# Substitutions in a nanobody designed against a MaoC-like protein

The target is a MaoC-like domain-containing protein from Alcaligenaceae.

Target sequence: MSEIYIYERFTPDTLLGEWQETLDSKLHAQWNEMFGDHPSDGAARAAGLAVACMMRAYLGVVSPRPPGNIHARQEMTLHNLPELGEVIRSRVWCRDKEMRRERRHLTIEVIGSGHENRPLYTGRMALIWAR

Starting nanobody, numbered sequentially rather than by an antibody scheme: QVQLVESGGALVQPGGSLRLSCAASGFTFSSLKMRWYRQAPGKEREWVAGISAREGDTSYEDSVKGRFTISRDDARNTVYLQMNSLKPEDTAVYYCAAARDPWRSSGPYIVYWGQGTQVTVSS

Predicted structure:
């Protein structure tokens, strides 16, 4: 944990770690404050929650990181909405690693599940790693 | 019918060299990433090297970097692994695999596996 996640530490198809959090009333309130509570906003609210979960999991698992990393692209697929009180288990994977024109490309995937392995989200990040 | 067939595995002395080949048939080879994996007795299969489709960008596991070179010949639908300065720790069954680009399609990342070829580095 004290060692920086330099590029060489990543291996494709490797689970980097897991992150858990509960959709409690505090997180739910933060969600509503940020994205609203209207039915027509449901998809945007779900996507925002999923992105926030993905980012917390990534930042918590892949730590510490070198300064200067670039978040070049992301993609989010929603499978189900989490329920109030549900424990969200996010598994952080390294899926691909590729040196392109002297830049260190990584693909990180975060797969979020709930109770009984209920699928919640799958997020992907294209990163350019500083060192 | 899709097939990946590895060849070139052998018994070799420490410090020796070996070239593995993986011939592909039944699919469009030039559109897939190709990877080598290996599995030593009693251990999990581990990634060794990868090469991207069009641009041929490569990546290597730390313990083989500088000793192994992955390459591809799209005209012959073949991927190679040149292995130099071989060590006893490199002893394993070596597998090639075809992998999907995660940004170009959905689904499983590894779509095809070869049957494996045995490499033994020993006395």
């Amino acid at each position: 944990m004290s060692e920086i996640y330099i590029y060489e530490r990543f291996t494709p198809d490797t689970l980097l770690g897991e992150w858990q959090e509960t959709l409690d009333s505090k997180l739910h309130a933060q969600w509503n404050e940020m994205f609203g509570d209207h039915p027509s906003d449901g998809a945007a609210r779900a996507a925002g929650l999923a992105v926030a979960c993905m980012m917390r999991a990534y930042l918590g698992v892949v730590s510490p990181r070198p300064p200067g990393n670039i978040h070049a692209r992301q993609e989010m697929t929603l499978h189900n909405l989490p329920e109030l009180g549900e424990v969200i288990r996010s598994r952080v994977w390294c899926r691909d690693k590729e040196m392109r024109r002297e830049r260190r490309h990584l693909t990180i995937e975060v797969i979020g599940s709930g109770h009984e392995n209920r699928p919640l989200y799958t997020g992907r990040m294209a990163l350019i790693w500083a060192r | 019918q899709v097939q990946l067939v590895e060849s070139g595995g052998a018994l070799v002395q420490p410090g020796g060299s070996l070239r593995l080949s993986c011939a592909a048939s039944g699919f469009t080879f030039s559109s897939l990433k190709m990877r080598w994996y290996r599995q030593a007795p009693g251990k999990e299969r581990e990634w060794v090297a990868g090469i991207s489709a069009r641009e041929g960008d490569t990546s290597y596991e730390d313990s083989v970097k500088g000793r192994f070179t992955i390459s591809r010949d799209d005209a012959r639908n073949t991927v190679y692994l040149q292995m130099n300065s071989l060590k006893p720790e490199d002893t394993a069954v070596y597998y090639c695999a075809a992998a999907r680009d995660p940004w170009r399609s959905s689904g499983p990342y590894i779509v095809y596996w070869g049957q494996g070829t045995q490499v033994t580095v020993s006395s």

All structures and binding outcomes described here are computed predictions, not measurements.

## Trial 1: R35Y, W103M and Y109E

The combination of R35Y in CDR1 with W103M and Y109E in CDR3 is disfavored by the calculation. It removes a positive charge, adds a negative one and strips two aromatic side chains from CDR3. Neither this variant nor the starting nanobody is placed reliably on the target, so contacts cannot explain the result.

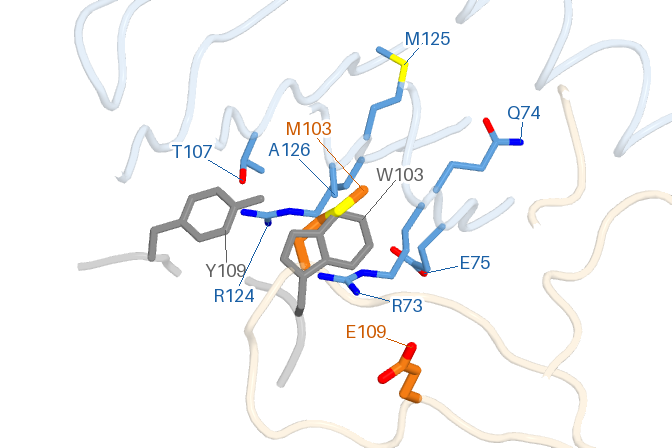
W103M and Y109E, with old side chains in gray, new ones in orange and target residues, including Arg73, Thr107 and Arg124, in blue. Each close-up shows one of several predicted models, with close polar atoms joined by dashes; a bond that most other predictions lack is treated as absent in the text.

## Trial 2: R35F

On its own, R35F is predicted to be deleterious. There is still no dependable pose, but the result suggests that this CDR1 position benefits from arginine's charge or hydrogen bonding, which phenylalanine cannot supply.

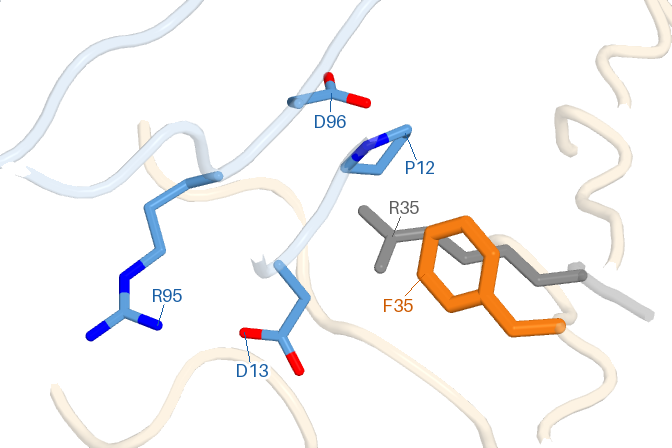
R35F with target residues Pro12, Asp13, Arg95 and Asp96.

## Trial 3: E55G and D57S

With E55G and D57S in CDR2, the nanobody is less likely to bind, by the model. Two acids give way to small neutral residues, but the placement remains uncertain and their effects cannot be separated. The starting sequence remains the working design.

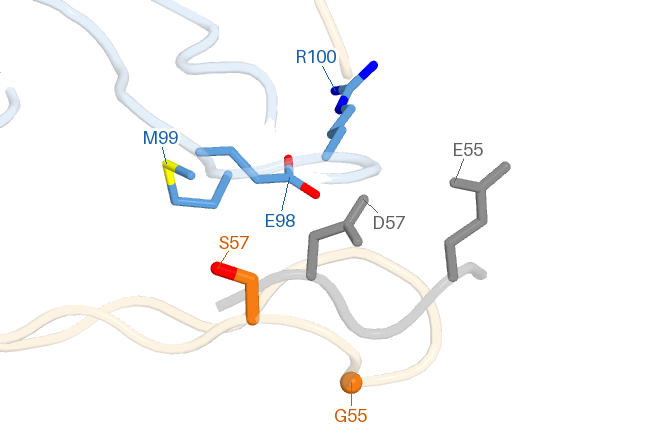
E55G and D57S with target residues Glu98, Met99 and Arg100.

## Trial 4: D57N

The modelled interface improves with D57N, which enters the working design. A credible pose now emerges, in which Asn57 of CDR2 lies against target Glu98 and hydrogen bonds to it. The amide keeps aspartate's size while probably turning repulsion between two acids into a donor–acceptor pair.

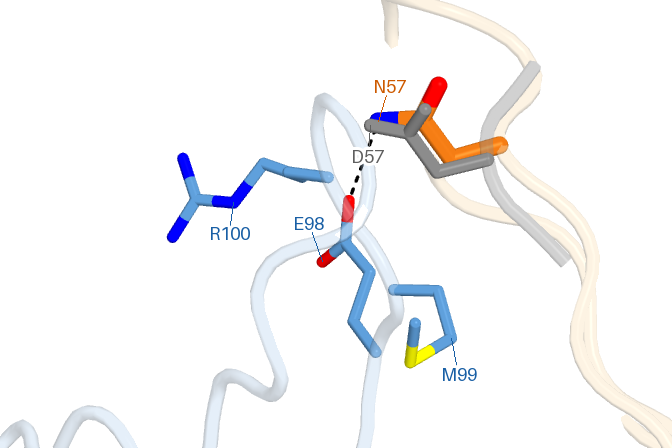
D57N with target residues Glu98, Met99 and Arg100.

## Trial 5: G107R and Y109K

The CDR3 pair G107R and Y109K is computed to be unfavorable. The backbone of binder Gly107 hydrogen bonds to target Arg124, whereas arginine finds no lasting contact. Binder Tyr109 rests against target Arg95 and hydrogen bonds to its backbone and to Asp13; lysine only grazes Arg95. Binder Arg35 also loses its packing against target Pro12. Positive charges plausibly fit poorly beside the target's arginines.

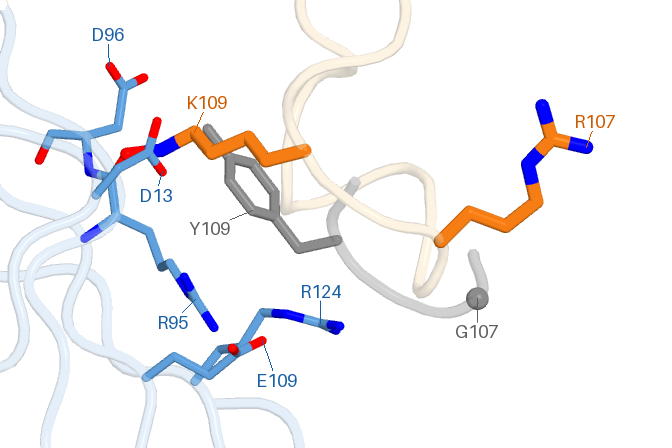
G107R and Y109K with target residues including Asp13, Arg95 and Arg124.

## Trial 6: S52K, W103E and G107R

Together, S52K, W103E and G107R are strongly disfavored by the calculation, and no reliable pose survives. In the working design, Ser52 only brushes target Glu98, but Trp103 lies across target strand residues Arg73 to Glu75, Thr107 and Arg124 to Ala126, and hydrogen bonds to Thr107. Glutamate cannot cover that surface as an indole ring does, making W103E a likely, though unisolated, cause.

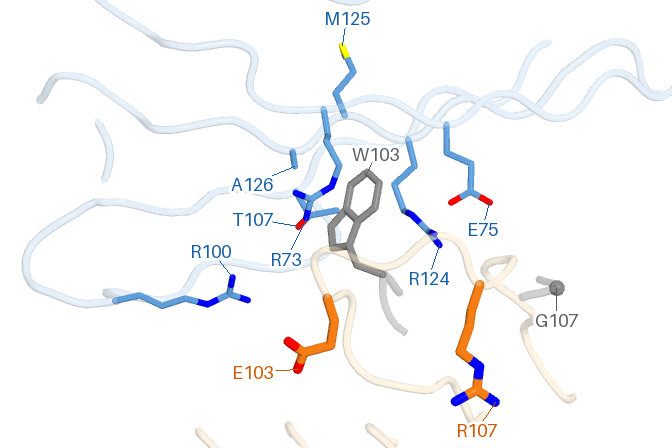
W103E and G107R with target residues including Arg73, Glu75, Thr107 and Arg124.

## Trial 7: E55D and I110K

E55D in CDR2 and I110K in CDR3 are jointly predicted to be beneficial, and both are carried forward. Like the glutamate it replaces, binder Asp55 sits near the negative charge of target Glu98, but the shorter acid also forms a salt bridge with target Arg100, which may explain the gain. Neither residue at binder position 110 makes a persistent contact. Elsewhere, binder Ser59 gains a hydrogen bond to the target's Met99 backbone, and binder Val111 settles against target Asp13.

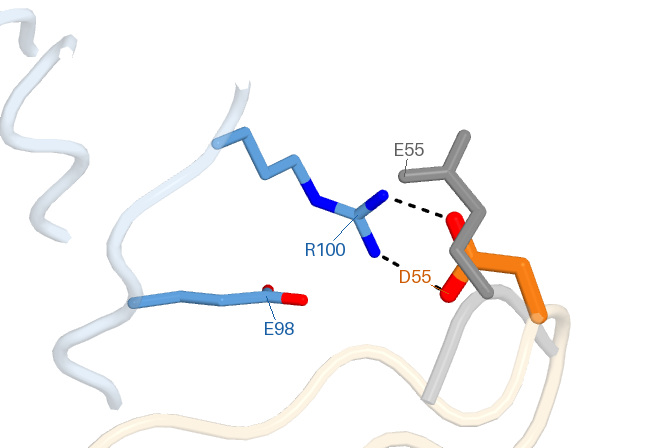
E55D with target residues Glu98 and Arg100.

## Trial 8: K33L and S52T

K33L in CDR1 with S52T in CDR2 makes the nanobody much less likely to bind, by the model, and its placement becomes uncertain. Binder Lys33 forms salt bridges with target Asp96 and Glu98, which leucine cannot reproduce. Since binder Ser52 only skims target Glu98 and Arg100, the lost charge is the likelier explanation.

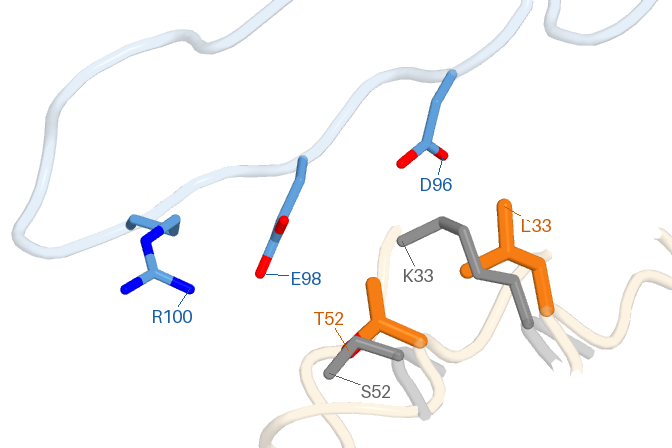
K33L and S52T with target residues Asp96, Glu98 and Arg100.

## Trial 9: L32Y, R54G and T58P

The calculation favors L32Y in CDR1 combined with R54G and T58P in CDR2, and all three join the working design. Binder positions 32 and 54 have no consistent target contact before or after, and Pro58, like threonine, scarcely reaches target Met99. Binder Ser52 gains a hydrogen bond to target Arg100. A change in loop shape is possible, but the substituted residues' own contacts do not explain the gain.

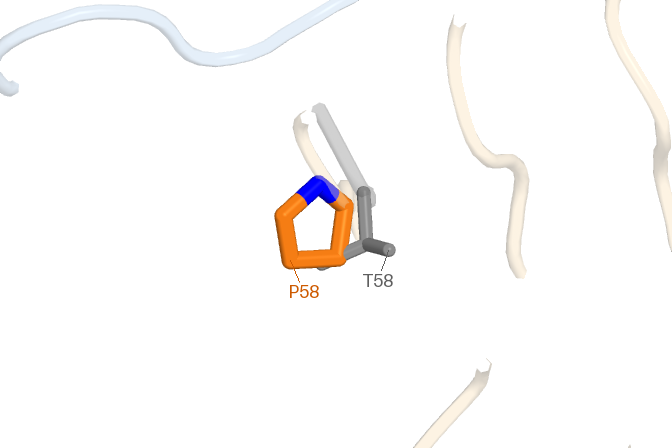
T58P, with no target residue near enough to be drawn.

## Trial 10: Y109K and V111H

With Y109K and V111H in CDR3, the modelled interface deteriorates sharply. Lysine loses the tyrosine's contacts with target Asp13 and Arg95, while histidine keeps valine's packing against Asp13 and adds a hydrogen bond. Binder Arg35 and Tyr37 also engage Asp13, but Tyr37 releases the target's Pro12 backbone, and binder Ser52 and Asp55 lose their bonds to target Arg100. The new polar contacts appear to come with a shifted, poorer fit.

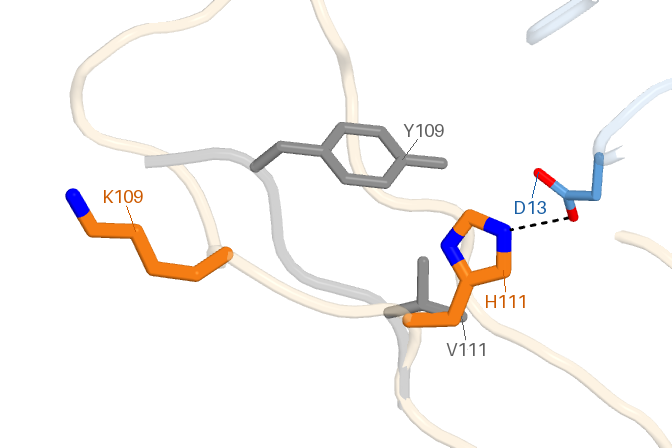
Y109K and V111H with target Asp13, the previous binder superposed on the new pose.

## Trial 11: P102S and Y109I

Pairing P102S with Y109I in CDR3 is computed to be unfavorable. Binder Pro102 nestles against target Thr107 and Arg124, its backbone hydrogen bonding to the latter; serine offers only a hydrogen bond to Thr107. Isoleucine touches target Arg95, Glu109 and Arg124 but lacks tyrosine's bond to the Arg95 backbone. Binder Asp101 now approaches target Asp96 and Glu98, probably with some repulsion, and binder Tyr37, Ser52 and Asn57 lose hydrogen bonds.

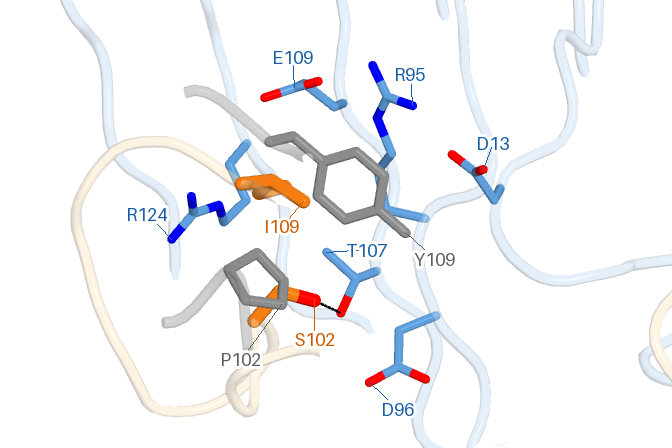
P102S and Y109I with target residues including Arg95, Thr107, Glu109 and Arg124.

## Trial 12: S31I

S31I in CDR1 is predicted to be neutral and is not retained. Neither serine nor isoleucine steadily engages the target, so the added hydrophobic surface presumably has nothing to bury itself against.

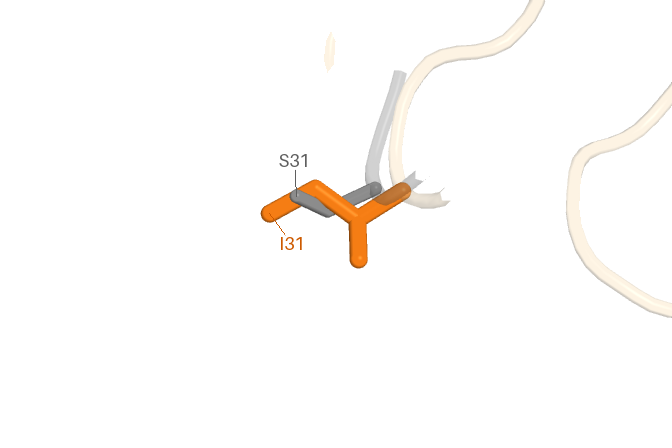
S31I, with no target residue close enough to appear.

## Trial 13: G56N and R100T

The nanobody carrying G56N in CDR2 and R100T in CDR3 is more likely to bind, by the model, and becomes the working design. Neither position holds a stable target contact before or after, so the gain has no evident explanation at the interface. The hydrogen bond from binder Ser52 to the target's Arg100 disappears, suggesting that it is dispensable.

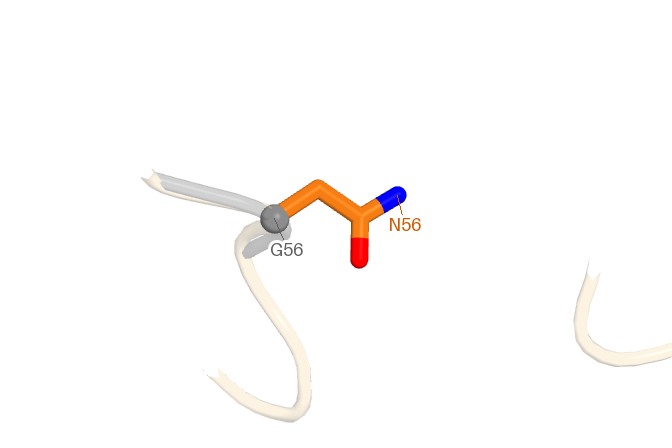
G56N, with no target residue within drawing distance.

## Trial 14: N57D

N57D, which restores the original CDR2 residue, is predicted to be strongly deleterious. Binder Asn57 lies against target Glu98 and Arg100 and hydrogen bonds to Glu98 and the Met99 backbone. Aspartate loses these contacts and places a negative charge beside Glu98. Farther away, binder Tyr37 loses its bond to target Pro12, and binder Val111 its packing against target Asp13. As in trial 4, the site appears to prefer a neutral hydrogen-bond donor.

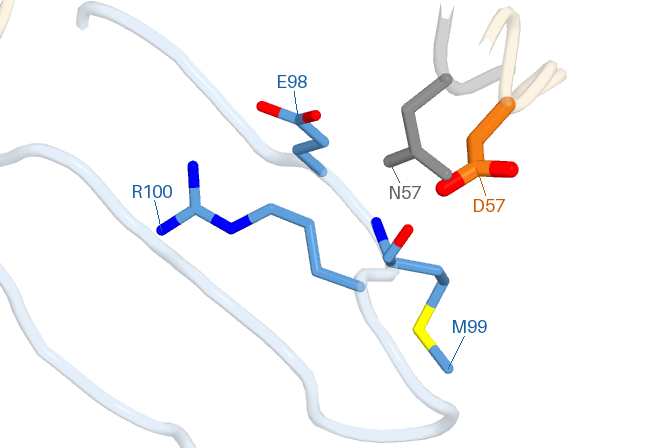
N57D with target residues Glu98, Met99 and Arg100.

## Trial 15: S59F, P102Q and Y109W

The calculation strongly disfavors S59F in CDR2 combined with P102Q and Y109W in CDR3. Phenylalanine trades serine's bond to the target's Met99 backbone for packing against target Tyr7 and Lys97 to Met99. Glutamine still touches target Arg124 but loses the hydrogen bond to it and the contact with Thr107. Tryptophan meets target Arg95 and Asp96 without tyrosine's hydrogen bond or Asp13 contact. Added bulk seems not to compensate, although no single substitution can be blamed.

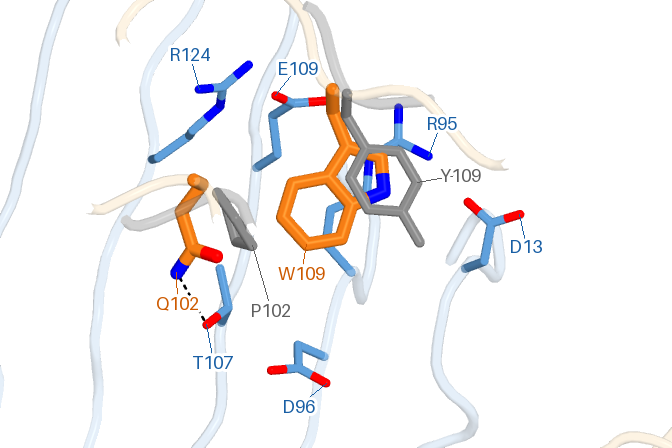
P102Q and Y109W with target residues including Arg95, Asp96, Thr107 and Arg124.

## The final design: L32Y, R54G, E55D, G56N, D57N, T58P, R100T and I110K

The best design is that of trial 13. It has a confidently predicted interface and is far more likely to bind, by the model, than the starting nanobody.

Final sequence: QVQLVESGGALVQPGGSLRLSCAASGFTFSSYKMRWYRQAPGKEREWVAGISAGDNNPSYEDSVKGRFTISRDDARNTVYLQMNSLKPEDTAVYYCAAATDPWRSSGPYKVYWGQGTQVTVSS

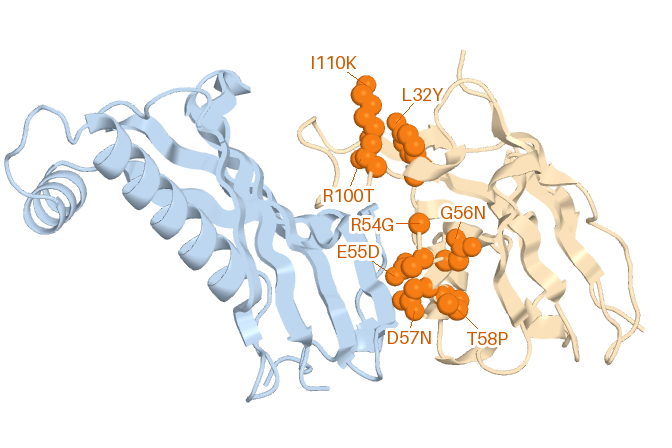
The final complex, with the target in pale blue, the binder in pale orange and side chains that differ from the start as orange spheres.

## What the predictions favor

Along the target strand from Arg95 to Arg100, the predictions favor complementary charges and hydrogen bonds. Binder Lys33 and Arg35 supply positive charge to target Asp96, with Lys33 also reaching Glu98, while the short acid Asp55 pairs with target Arg100. Binder Asn57, the best-supported substitution, offers a neutral amide to target Glu98, and both it and the small, polar Ser59 bond to the target's Met99 backbone.

In CDR3, they favor keeping Trp103 as a broad aromatic contact, Pro102 and Gly107 with their backbone bonds to target Arg124, and Tyr109 for combined packing and hydrogen bonding at target Arg95. Every replacement tried at these positions is disfavored, although always alongside other substitutions. Framework Tyr37 and Trp47 add contacts at target Pro12, as binder Val111 does at Asp13.

The predictions argue against an acid at binder position 57, uncharged hydrophobic residues at 33 or 35, and charged residues at 103, 107 or 109. They also discourage trading hydrogen bonds to the target's backbone for bulk, since new contacts alone do not ensure a better modelled interface.